The starting design was a 79-residue minibinder that rested its first and fourth helices against the target, a transcriptional coactivator p15 (PC4) C-terminal domain-containing protein.

Target sequence: MDYKIIEELATLSTDSKGRKKKLIKISWYGKEPGYEIRTFDKDGTPLKRAMLTEDEYQELAKFMIGNY

Starting binder sequence: SNKELKKLLIEVMKIVAKKLLREAGSSQEEVDSVDEDAPPDVVVSRLKSVLSSVDSELAKKIKKQVAIMEGLIKFMKSQ

A model of the two together, with the target as the first chain:
């Protein structure tokens, strides 16, 4: 996969295997960067997009309120 | 439910938008209009509307928040 992570804004969760759901700014295939929510493995490799749990939604809300 | 959680995210977008509009010098009436049953696209449009009237530092902050909100709207539509 050809991608470049421009910014990591928030980590919404970390599971027991070290996988993290994050809000990130990312460019795919050299295209205009955009913001996404995505799961990463423990080594930082992007995995599939995933649905958020209630706790992860709360962490996203906390980030948004505190970040402005 | 997913619908309930999406509503939470929309309400947070409104909270952030109101704070930014106050920083931009918007009237209380303009800030309060964000509390109506505005869809997320309208919230983003209200923020964009003040970009020409604020200094460059605040404009940069607003542009970043707008871009984040646009990504979240896309995320919510994909669920």
């Amino acid at each position: 996969m050809d991608y470049k992570i421009i910014e990591e804004l928030a980590t919404l969760s970390t599971d027991s295997k070290g996988r993290k759901k994050k809000l990130i700014k990312i460019s795919w295939y050299g295209k205009e960067p955009g913001y996404e929510i995505r799961t990463f493995d423990k080594d930082g490799t992007p995995l599939k997009r995933a649905m958020l749990t209630e706790d992860e939604y709360q962490e996203l809300a906390k980030f948004m309120i505190g970040n402005y | 439910s997913n619908k309930e959680l999406k509503k939470l995210l929309i309400e947070v977008m409104k909270i952030v938008a109101k704070k930014l509009l106050r920083e931009a010098g918007s009237s209380q009436e303009e800030v309060d209009s964000v509390d109506e049953d505005a869809p997320p696209d309208v919230v983003v449009s209200r923020l964009k509307s003040v970009l020409s009237s604020v200094d460059s530092e605040l404009a940069k902050k607003i542009k970043k928040q707008v871009a984040i909100m646009e990504g979240l709207i896309k995320f919510m539509k994909s669920q």

Helix 1 of the binder ran along the target's helical face, from Glu54 and Tyr57 to Met64 and Ile65, and reached Tyr68 at the end of the target chain. Helix 4 also met that tyrosine and lay across the target's strand residues Glu7, Leu9, Tyr35 and Ile37.

All structures and outcomes here were computed, and none was measured in an assay. Each variant was compared with the parent sequence, meaning the best design up to that point.

## Phe75 to Met

The predicted effect of Phe75 to Met on binding was unfavorable. Near the end of binder helix 4, the phenyl ring had rested on the target's Ile37 and Leu52. The variant could not be placed reliably on the target, so its contacts were unknown. Methionine is also hydrophobic, but its flexible chain may have covered this patch less well than a flat ring.

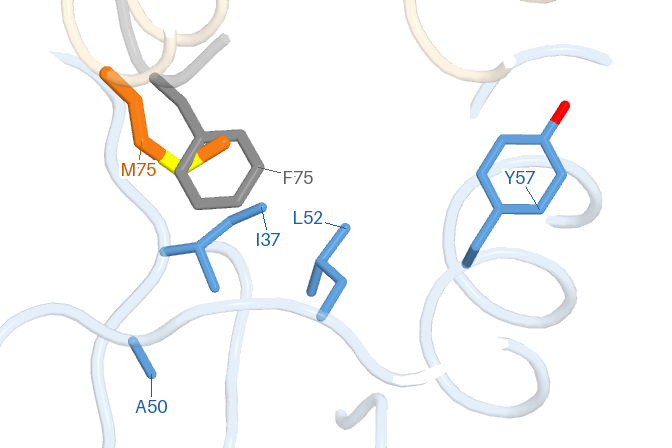
Phe75 to Met near the target's Ile37, Ala50, Leu52 and Tyr57, with the old side chain gray, the new one orange and target residues blue. Only one of the repeated predictions is pictured each time, with dashes for its possible hydrogen bonds; the text follows the consensus of the predictions, so the two can differ.

## Leu72 to Ala

Changing Leu72 to Ala brought a large loss in predicted engagement of the target. This helix 4 leucine had linked the target's strand residue Ile37 with its helical Leu60 and Met64. No dependable binding arrangement emerged with alanine, whose methyl group was probably too short to fill that hydrophobic space.

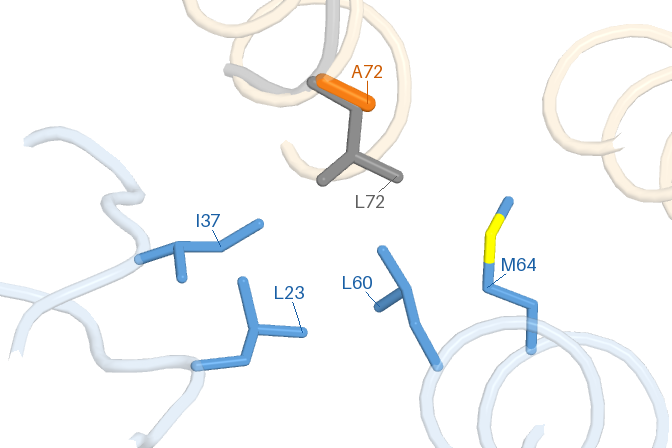
Leu72 to Ala, overlaid on the parent's pose, with the target's Leu23, Ile37, Leu60 and Met64.

## Phe75 to Tyr

The Phe75 to Tyr variant was expected to bind less strongly, and its position on the target was uncertain. Tyrosine kept the ring that had met the target's Ile37 and Leu52 but added a hydroxyl, which is costly to bury without a partner. Together with the methionine result, this suggested a preference for a plain, nonpolar ring.

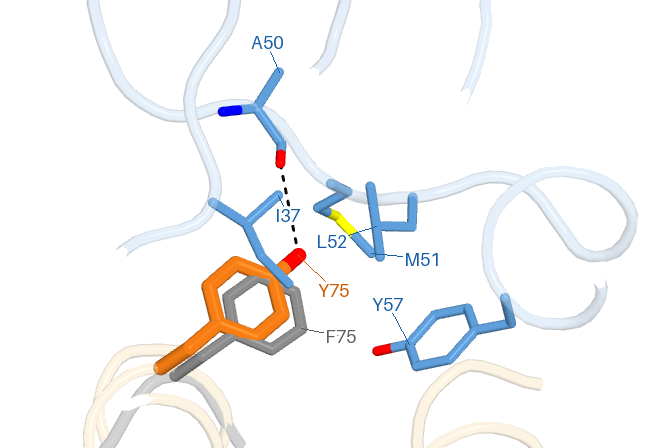
Phe75 to Tyr with the target's Ile37, Ala50, Met51, Leu52 and Tyr57.

## Gln65 to Tyr

With Gln65 changed to Tyr, predicted affinity fell far below the parent's. The helix 4 glutamine had lain against the target's Tyr68. Two tyrosines can stack, but this variant had no trustworthy pose, and the bulkier ring may not have fitted there.

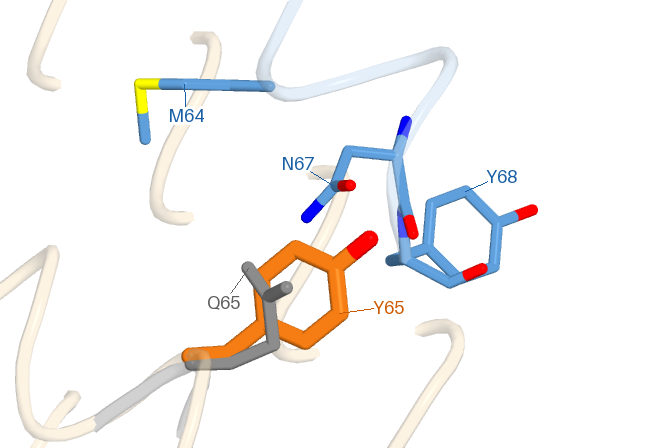
Gln65 to Tyr, overlaid on the parent's pose, with the target's Met64, Asn67 and Tyr68.

## Ile68 to Val

Ile68 to Val made the binder less potent in the prediction. From helix 4, the isoleucine had pressed against the target's Leu9 and Tyr35. Valine keeps the branched shape but is a carbon shorter, which may have loosened the fit, although the modelled complex was too uncertain to show it.

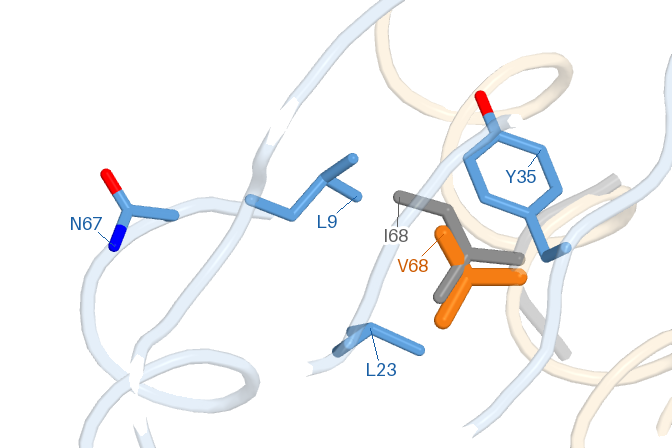
Ile68 to Val with the target's Leu9, Leu23, Tyr35 and Asn67.

## Lys19 to Phe

Lys19 to Phe had an unfavorable effect on computed binding. The helix 1 lysine had both leaned on the target's Tyr68 and hydrogen-bonded to it. A phenyl ring cannot make that bond, a plausible cost, but the variant's own contacts could not be established.

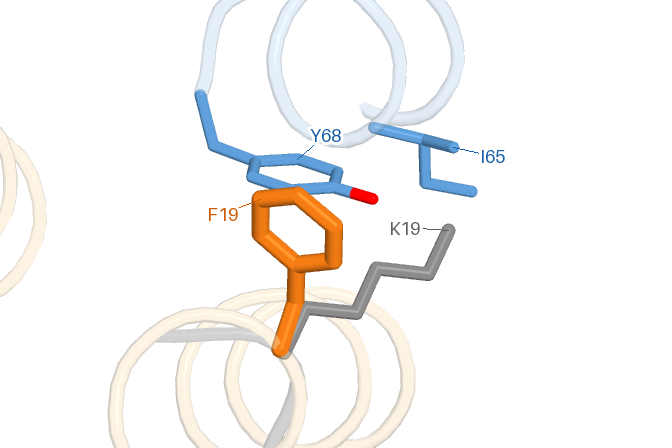
Lys19 to Phe, overlaid on the parent's pose, with the target's Ile65 and Tyr68.

## Lys64 to Phe

The outcome of Lys64 to Phe was a loss in modelled engagement. This helix 4 lysine had formed a salt bridge with the target's Glu7, and the variant did not settle into a reliable pose. Replacing the positive charge with a hydrophobic ring probably left that glutamate without its partner.

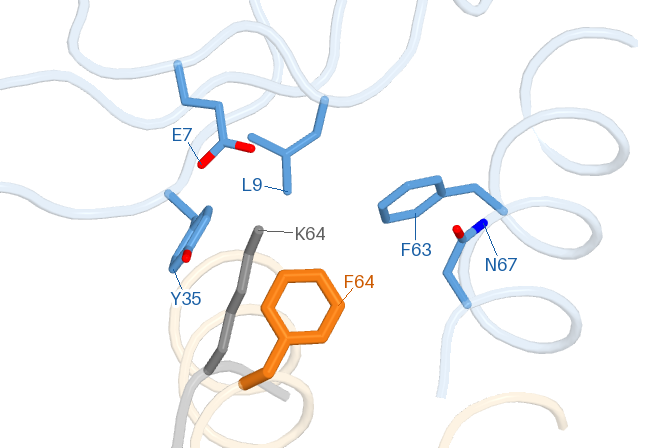
Lys64 to Phe with the target's Glu7, Leu9, Tyr35, Phe63 and Asn67.

## Val12 to Met

The Val12 to Met variant was predicted to bind about as strongly as the parent. In helix 1, valine had sat on the target's Ala61, Met64 and Ile65, and methionine kept these while also reaching Tyr57 and Leu60.

Contacts shifted along the helix. The binder's Asn2 and Leu5 picked up the target's Met51 and Leu52, respectively, and binder Leu8 gained a backbone hydrogen bond with target Tyr57. Meanwhile binder Leu5 lost target Glu54, binder Leu9 lost target Leu60, and binder Val16 lost target Tyr68. The gains and losses apparently balanced, and valine stayed.

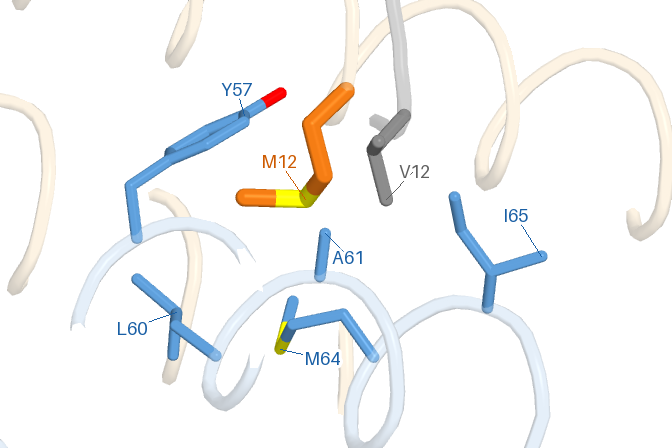
Val12 to Met with the target's Tyr57, Leu60, Ala61, Met64 and Ile65.

## Lys6 to Gln

Changing Lys6 to Gln raised predicted affinity far above the parent's. Both side chains, early in helix 1, only grazed the target's Tyr57, so the contacts did not explain the gain. Removing a positive charge from a lysine-rich stretch may have helped. This variant became the parent sequence.

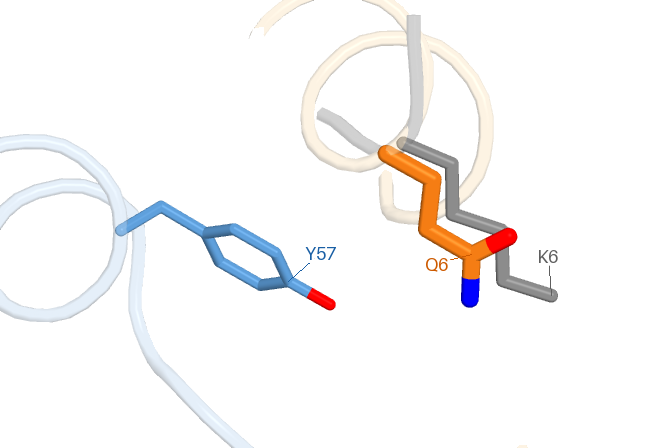
Lys6 to Gln beside the target's Tyr57.

## Leu5 to Gly

Leu5 to Gly rendered the binder more potent in the model. Leucine had lain against the target's Glu54 and Tyr57, whereas glycine just brushed Tyr57. A turn further along helix 1, however, the binder's Leu8 now met the target's Gln58 and Ala61. Glycine usually destabilizes a helix, but here losing the side chain may have let the helix settle closer. Gly5 joined Gln6 in the parent sequence.

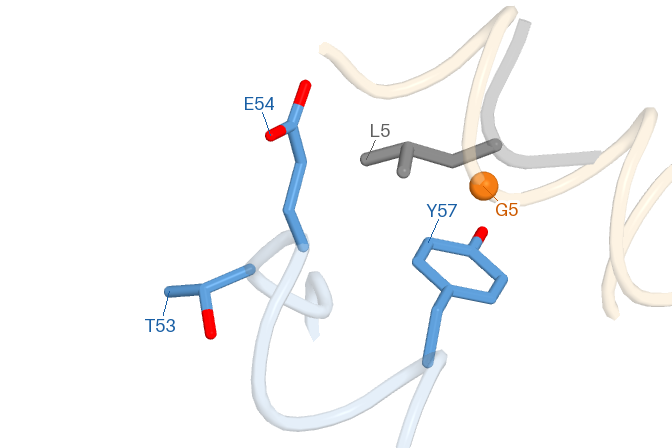
Leu5 to Gly with the target's Thr53, Glu54 and Tyr57.

## Leu72 to Ile

Leu72 to Ile had essentially no effect on predicted binding. Isoleucine held on to the target's Leu60 and Met64 but lost Ile37. Elsewhere, the binder's Gln6 and Lys19 gained hydrogen bonds to the target's Tyr57 and Tyr68, respectively, and binder Leu9 reached target Ala61. Set beside the alanine result, this suggested that hydrophobic bulk mattered more than exact branching. Leucine was retained.

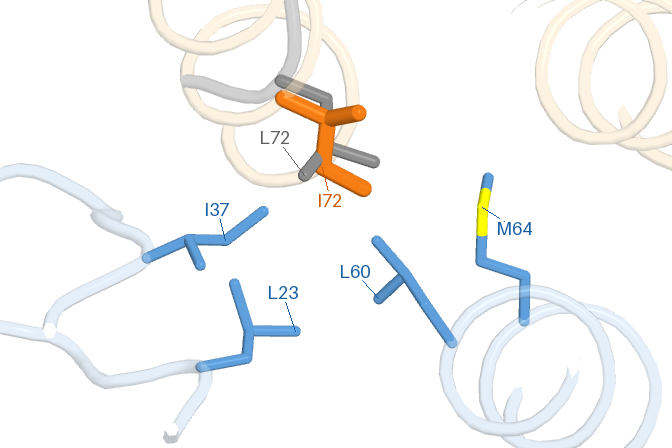
Leu72 to Ile with the target's Leu23, Ile37, Leu60 and Met64.

## Lys18 to Arg

Swapping Lys18 for Arg left computed engagement about the same. Neither side chain made lasting contact with the target from this helix 1 position, and the charge was conserved. The parent sequence kept its lysine.

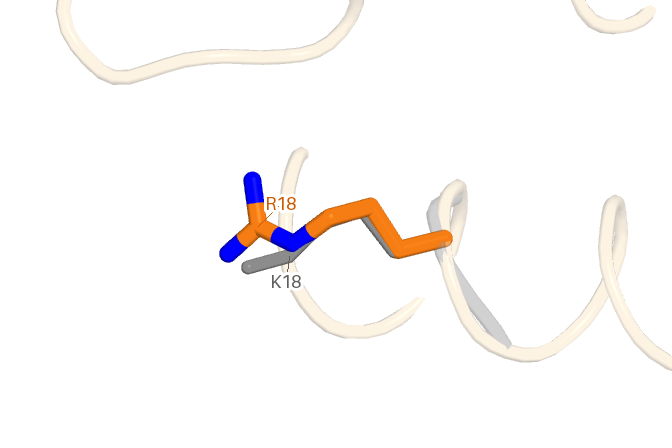
Lys18 to Arg, with no target residue close enough to be drawn.

## Gly5 to Phe

The Gly5 to Phe variant was expected to bind less strongly. Where glycine had only skimmed the target's Tyr57, phenylalanine lay against both Glu54 and Tyr57, as the original leucine had. Both large side chains fared worse than glycine despite touching more, which supported the idea that bulk here obstructed the approach of helix 1.

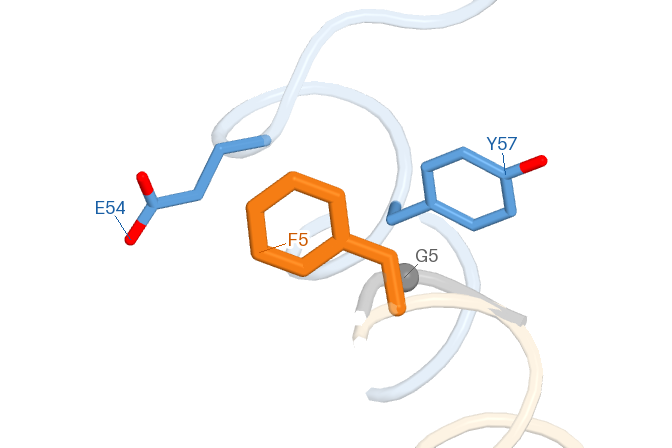
Gly5 to Phe with the target's Glu54 and Tyr57.

## Gly71 to Ala

With Gly71 changed to Ala, predicted affinity increased. Glycine had hardly reached the target's Tyr35, while alanine's methyl group rested against it. The binder's Met69 and Phe75 also gained contact with the target's Met64 and Ala50, respectively, and binder Gln6 hydrogen-bonded to target Tyr57. Alanine likely filled a small gap and may also have steadied helix 4. It was carried forward with Gly5 and Gln6.

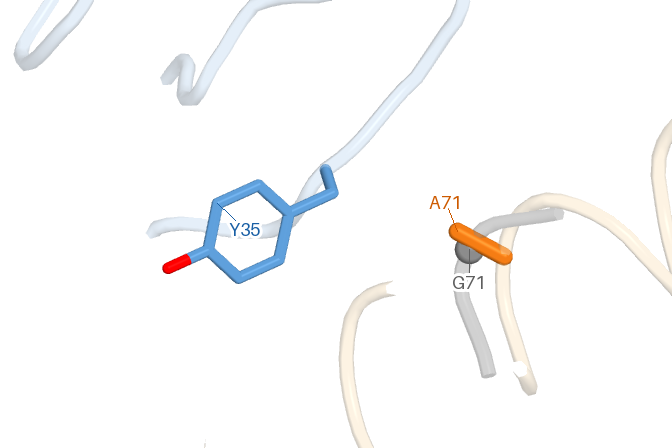
Gly71 to Ala beside the target's Tyr35.

## Ile68 to Lys

Ile68 to Lys made the binder far less potent in the prediction. In this parent, the isoleucine was nestled against the target's Leu9, Tyr35 and Met64. No credible pose was found with lysine, whose charge would presumably be expensive to bury among those residues. With the valine result, this pointed to a need for both nonpolar character and sufficient size.

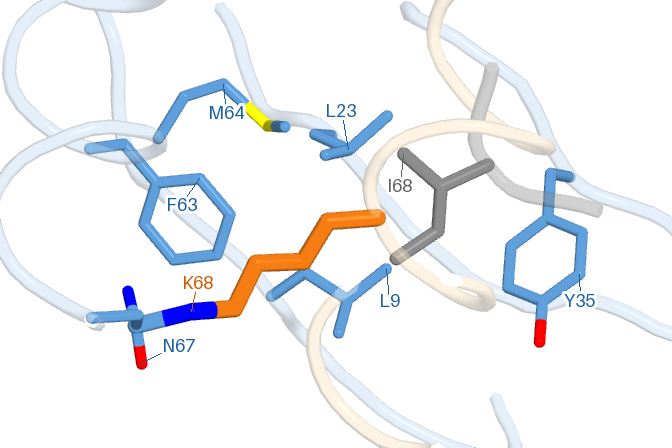
Ile68 to Lys with the target's Leu9, Leu23, Tyr35, Phe63, Met64 and Asn67.

## Gln65 to Arg

The predicted effect of Gln65 to Arg on binding was strongly unfavorable. Arginine preserved glutamine's contact with the target's Tyr68 and even added hydrogen bonds to the backbone of the target's Asn67 and Tyr68. Those contacts did not account for the loss, a reminder that extra hydrogen bonds need not improve a design.

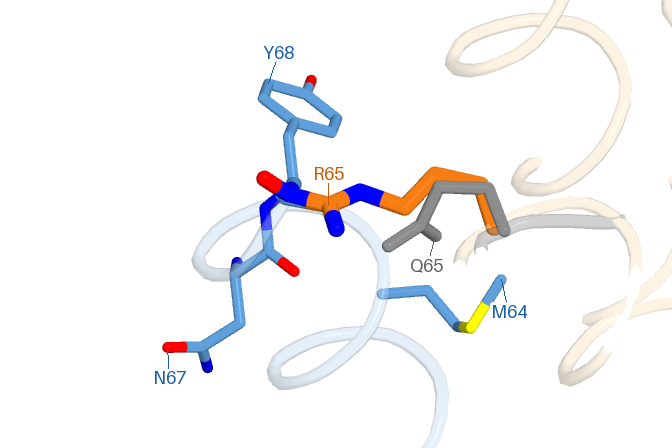
Gln65 to Arg with the target's Met64, Asn67 and Tyr68.

## Gln65 to His

Gln65 to His led to a loss in modelled engagement. Histidine still lay against the target's Tyr68, but the binder's Ile68 no longer touched the target's Met64. The stiffer ring may have disturbed the neighboring packing of helix 4.

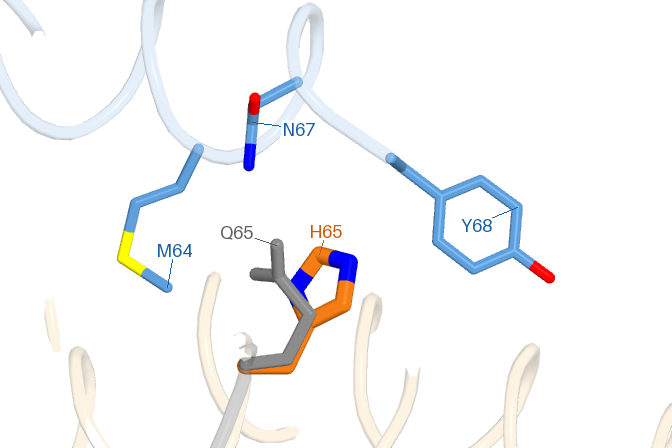
Gln65 to His with the target's Met64, Asn67 and Tyr68.

## Val16 to Thr

The Val16 to Thr variant was predicted to bind far less strongly. From helix 1, valine had touched the target's Ile65 and Tyr68. Threonine kept only Tyr68, and the binder's Ile15 also lost the target's Ile65. Because threonine has nearly the shape of valine, the likely cause was a hydroxyl replacing a methyl beside a hydrophobic surface.

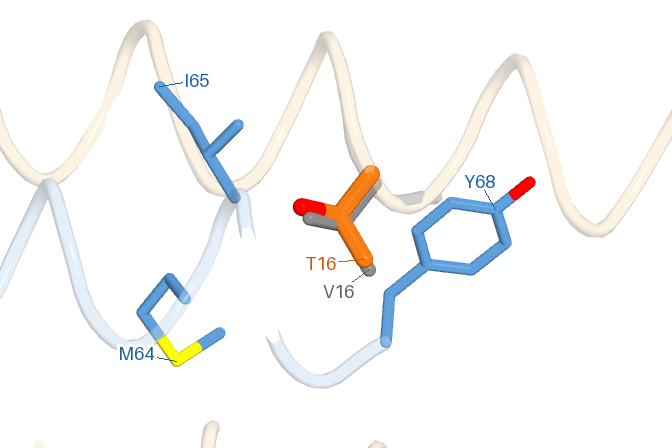
Val16 to Thr with the target's Met64, Ile65 and Tyr68.

## Gln65 to Asn

Changing Gln65 to Asn lowered predicted affinity far below the parent's. Asparagine carries the same amide on a shorter chain, and it kept no stable contact with Tyr68 or any other target residue. Helix 1 suffered too, as the binder's Asn2, Val12 and Ile15 lost the target's Tyr57, Met64 and Ile65, respectively. Since shorter, longer and ring-shaped replacements all did worse, glutamine seemed to offer a particular combination of reach and slimness.

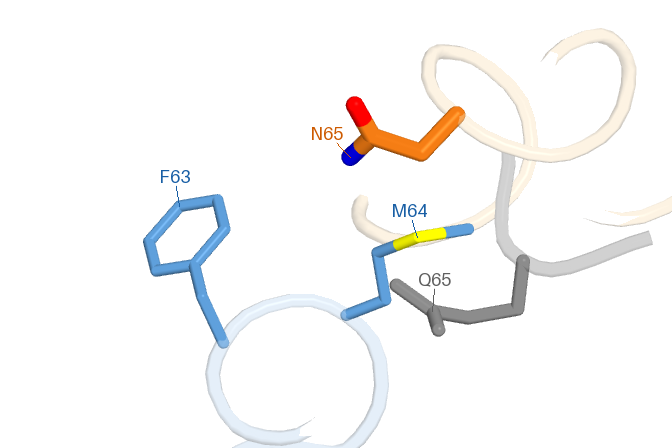
Gln65 to Asn, with the parent overlaid on the new pose, near the target's Phe63 and Met64.

## The final design

The best design combined Lys6 to Gln, Leu5 to Gly and Gly71 to Ala. It was predicted to bind far better than the starting design, with a confidently modelled interface.

Final binder sequence: SNKEGQKLLIEVMKIVAKKLLREAGSSQEEVDSVDEDAPPDVVVSRLKSVLSSVDSELAKKIKKQVAIMEALIKFMKSQ

The start of the binder lay close to the target's Glu54, with backbone hydrogen bonds involving binder Ser1, Asn2, Lys3 and Gly5. The binder's Gln6 hydrogen-bonded to the target's Tyr57, and its Ala71 rested on the target's Tyr35.

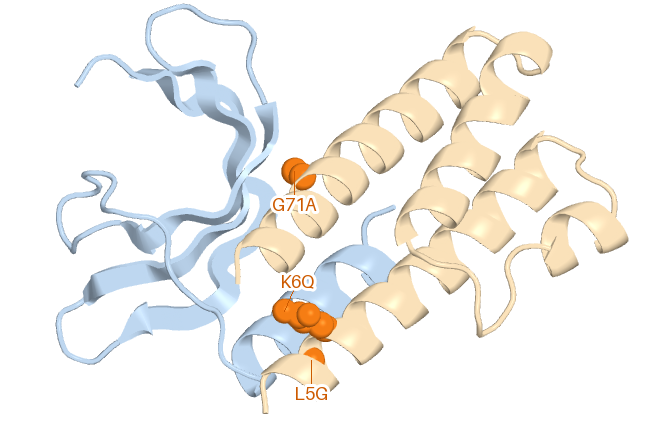
The whole final complex, with the target pale blue, the binder pale orange and the side chains that differ from the start shown as orange spheres.

## What this target wants from a binder

The predictions favored well-fitted hydrophobic side chains on helix 4: isoleucine at binder position 68 against the target's Leu9, Tyr35 and Met64, leucine or isoleucine at 72 against its Leu60 and Met64, and phenylalanine at 75 over its Ile37 and Leu52. Alanine at binder position 71 suited the target's Tyr35. On helix 1, they favored nonpolar valine at 16 beside the target's Ile65, and accepted valine or methionine at 12.

Around that core, the predictions preferred binder Lys64 facing the target's Glu7, and binder Lys19 and Gln65 against the target's Tyr68. Near the target's Glu54 and Tyr57, they favored glycine at binder position 5 and glutamine at 6. They argued against bulk at 5, smaller side chains at 68 or 72, charge or hydroxyls on the hydrophobic contacts, and aromatic rings at binder positions 19, 64 and 65.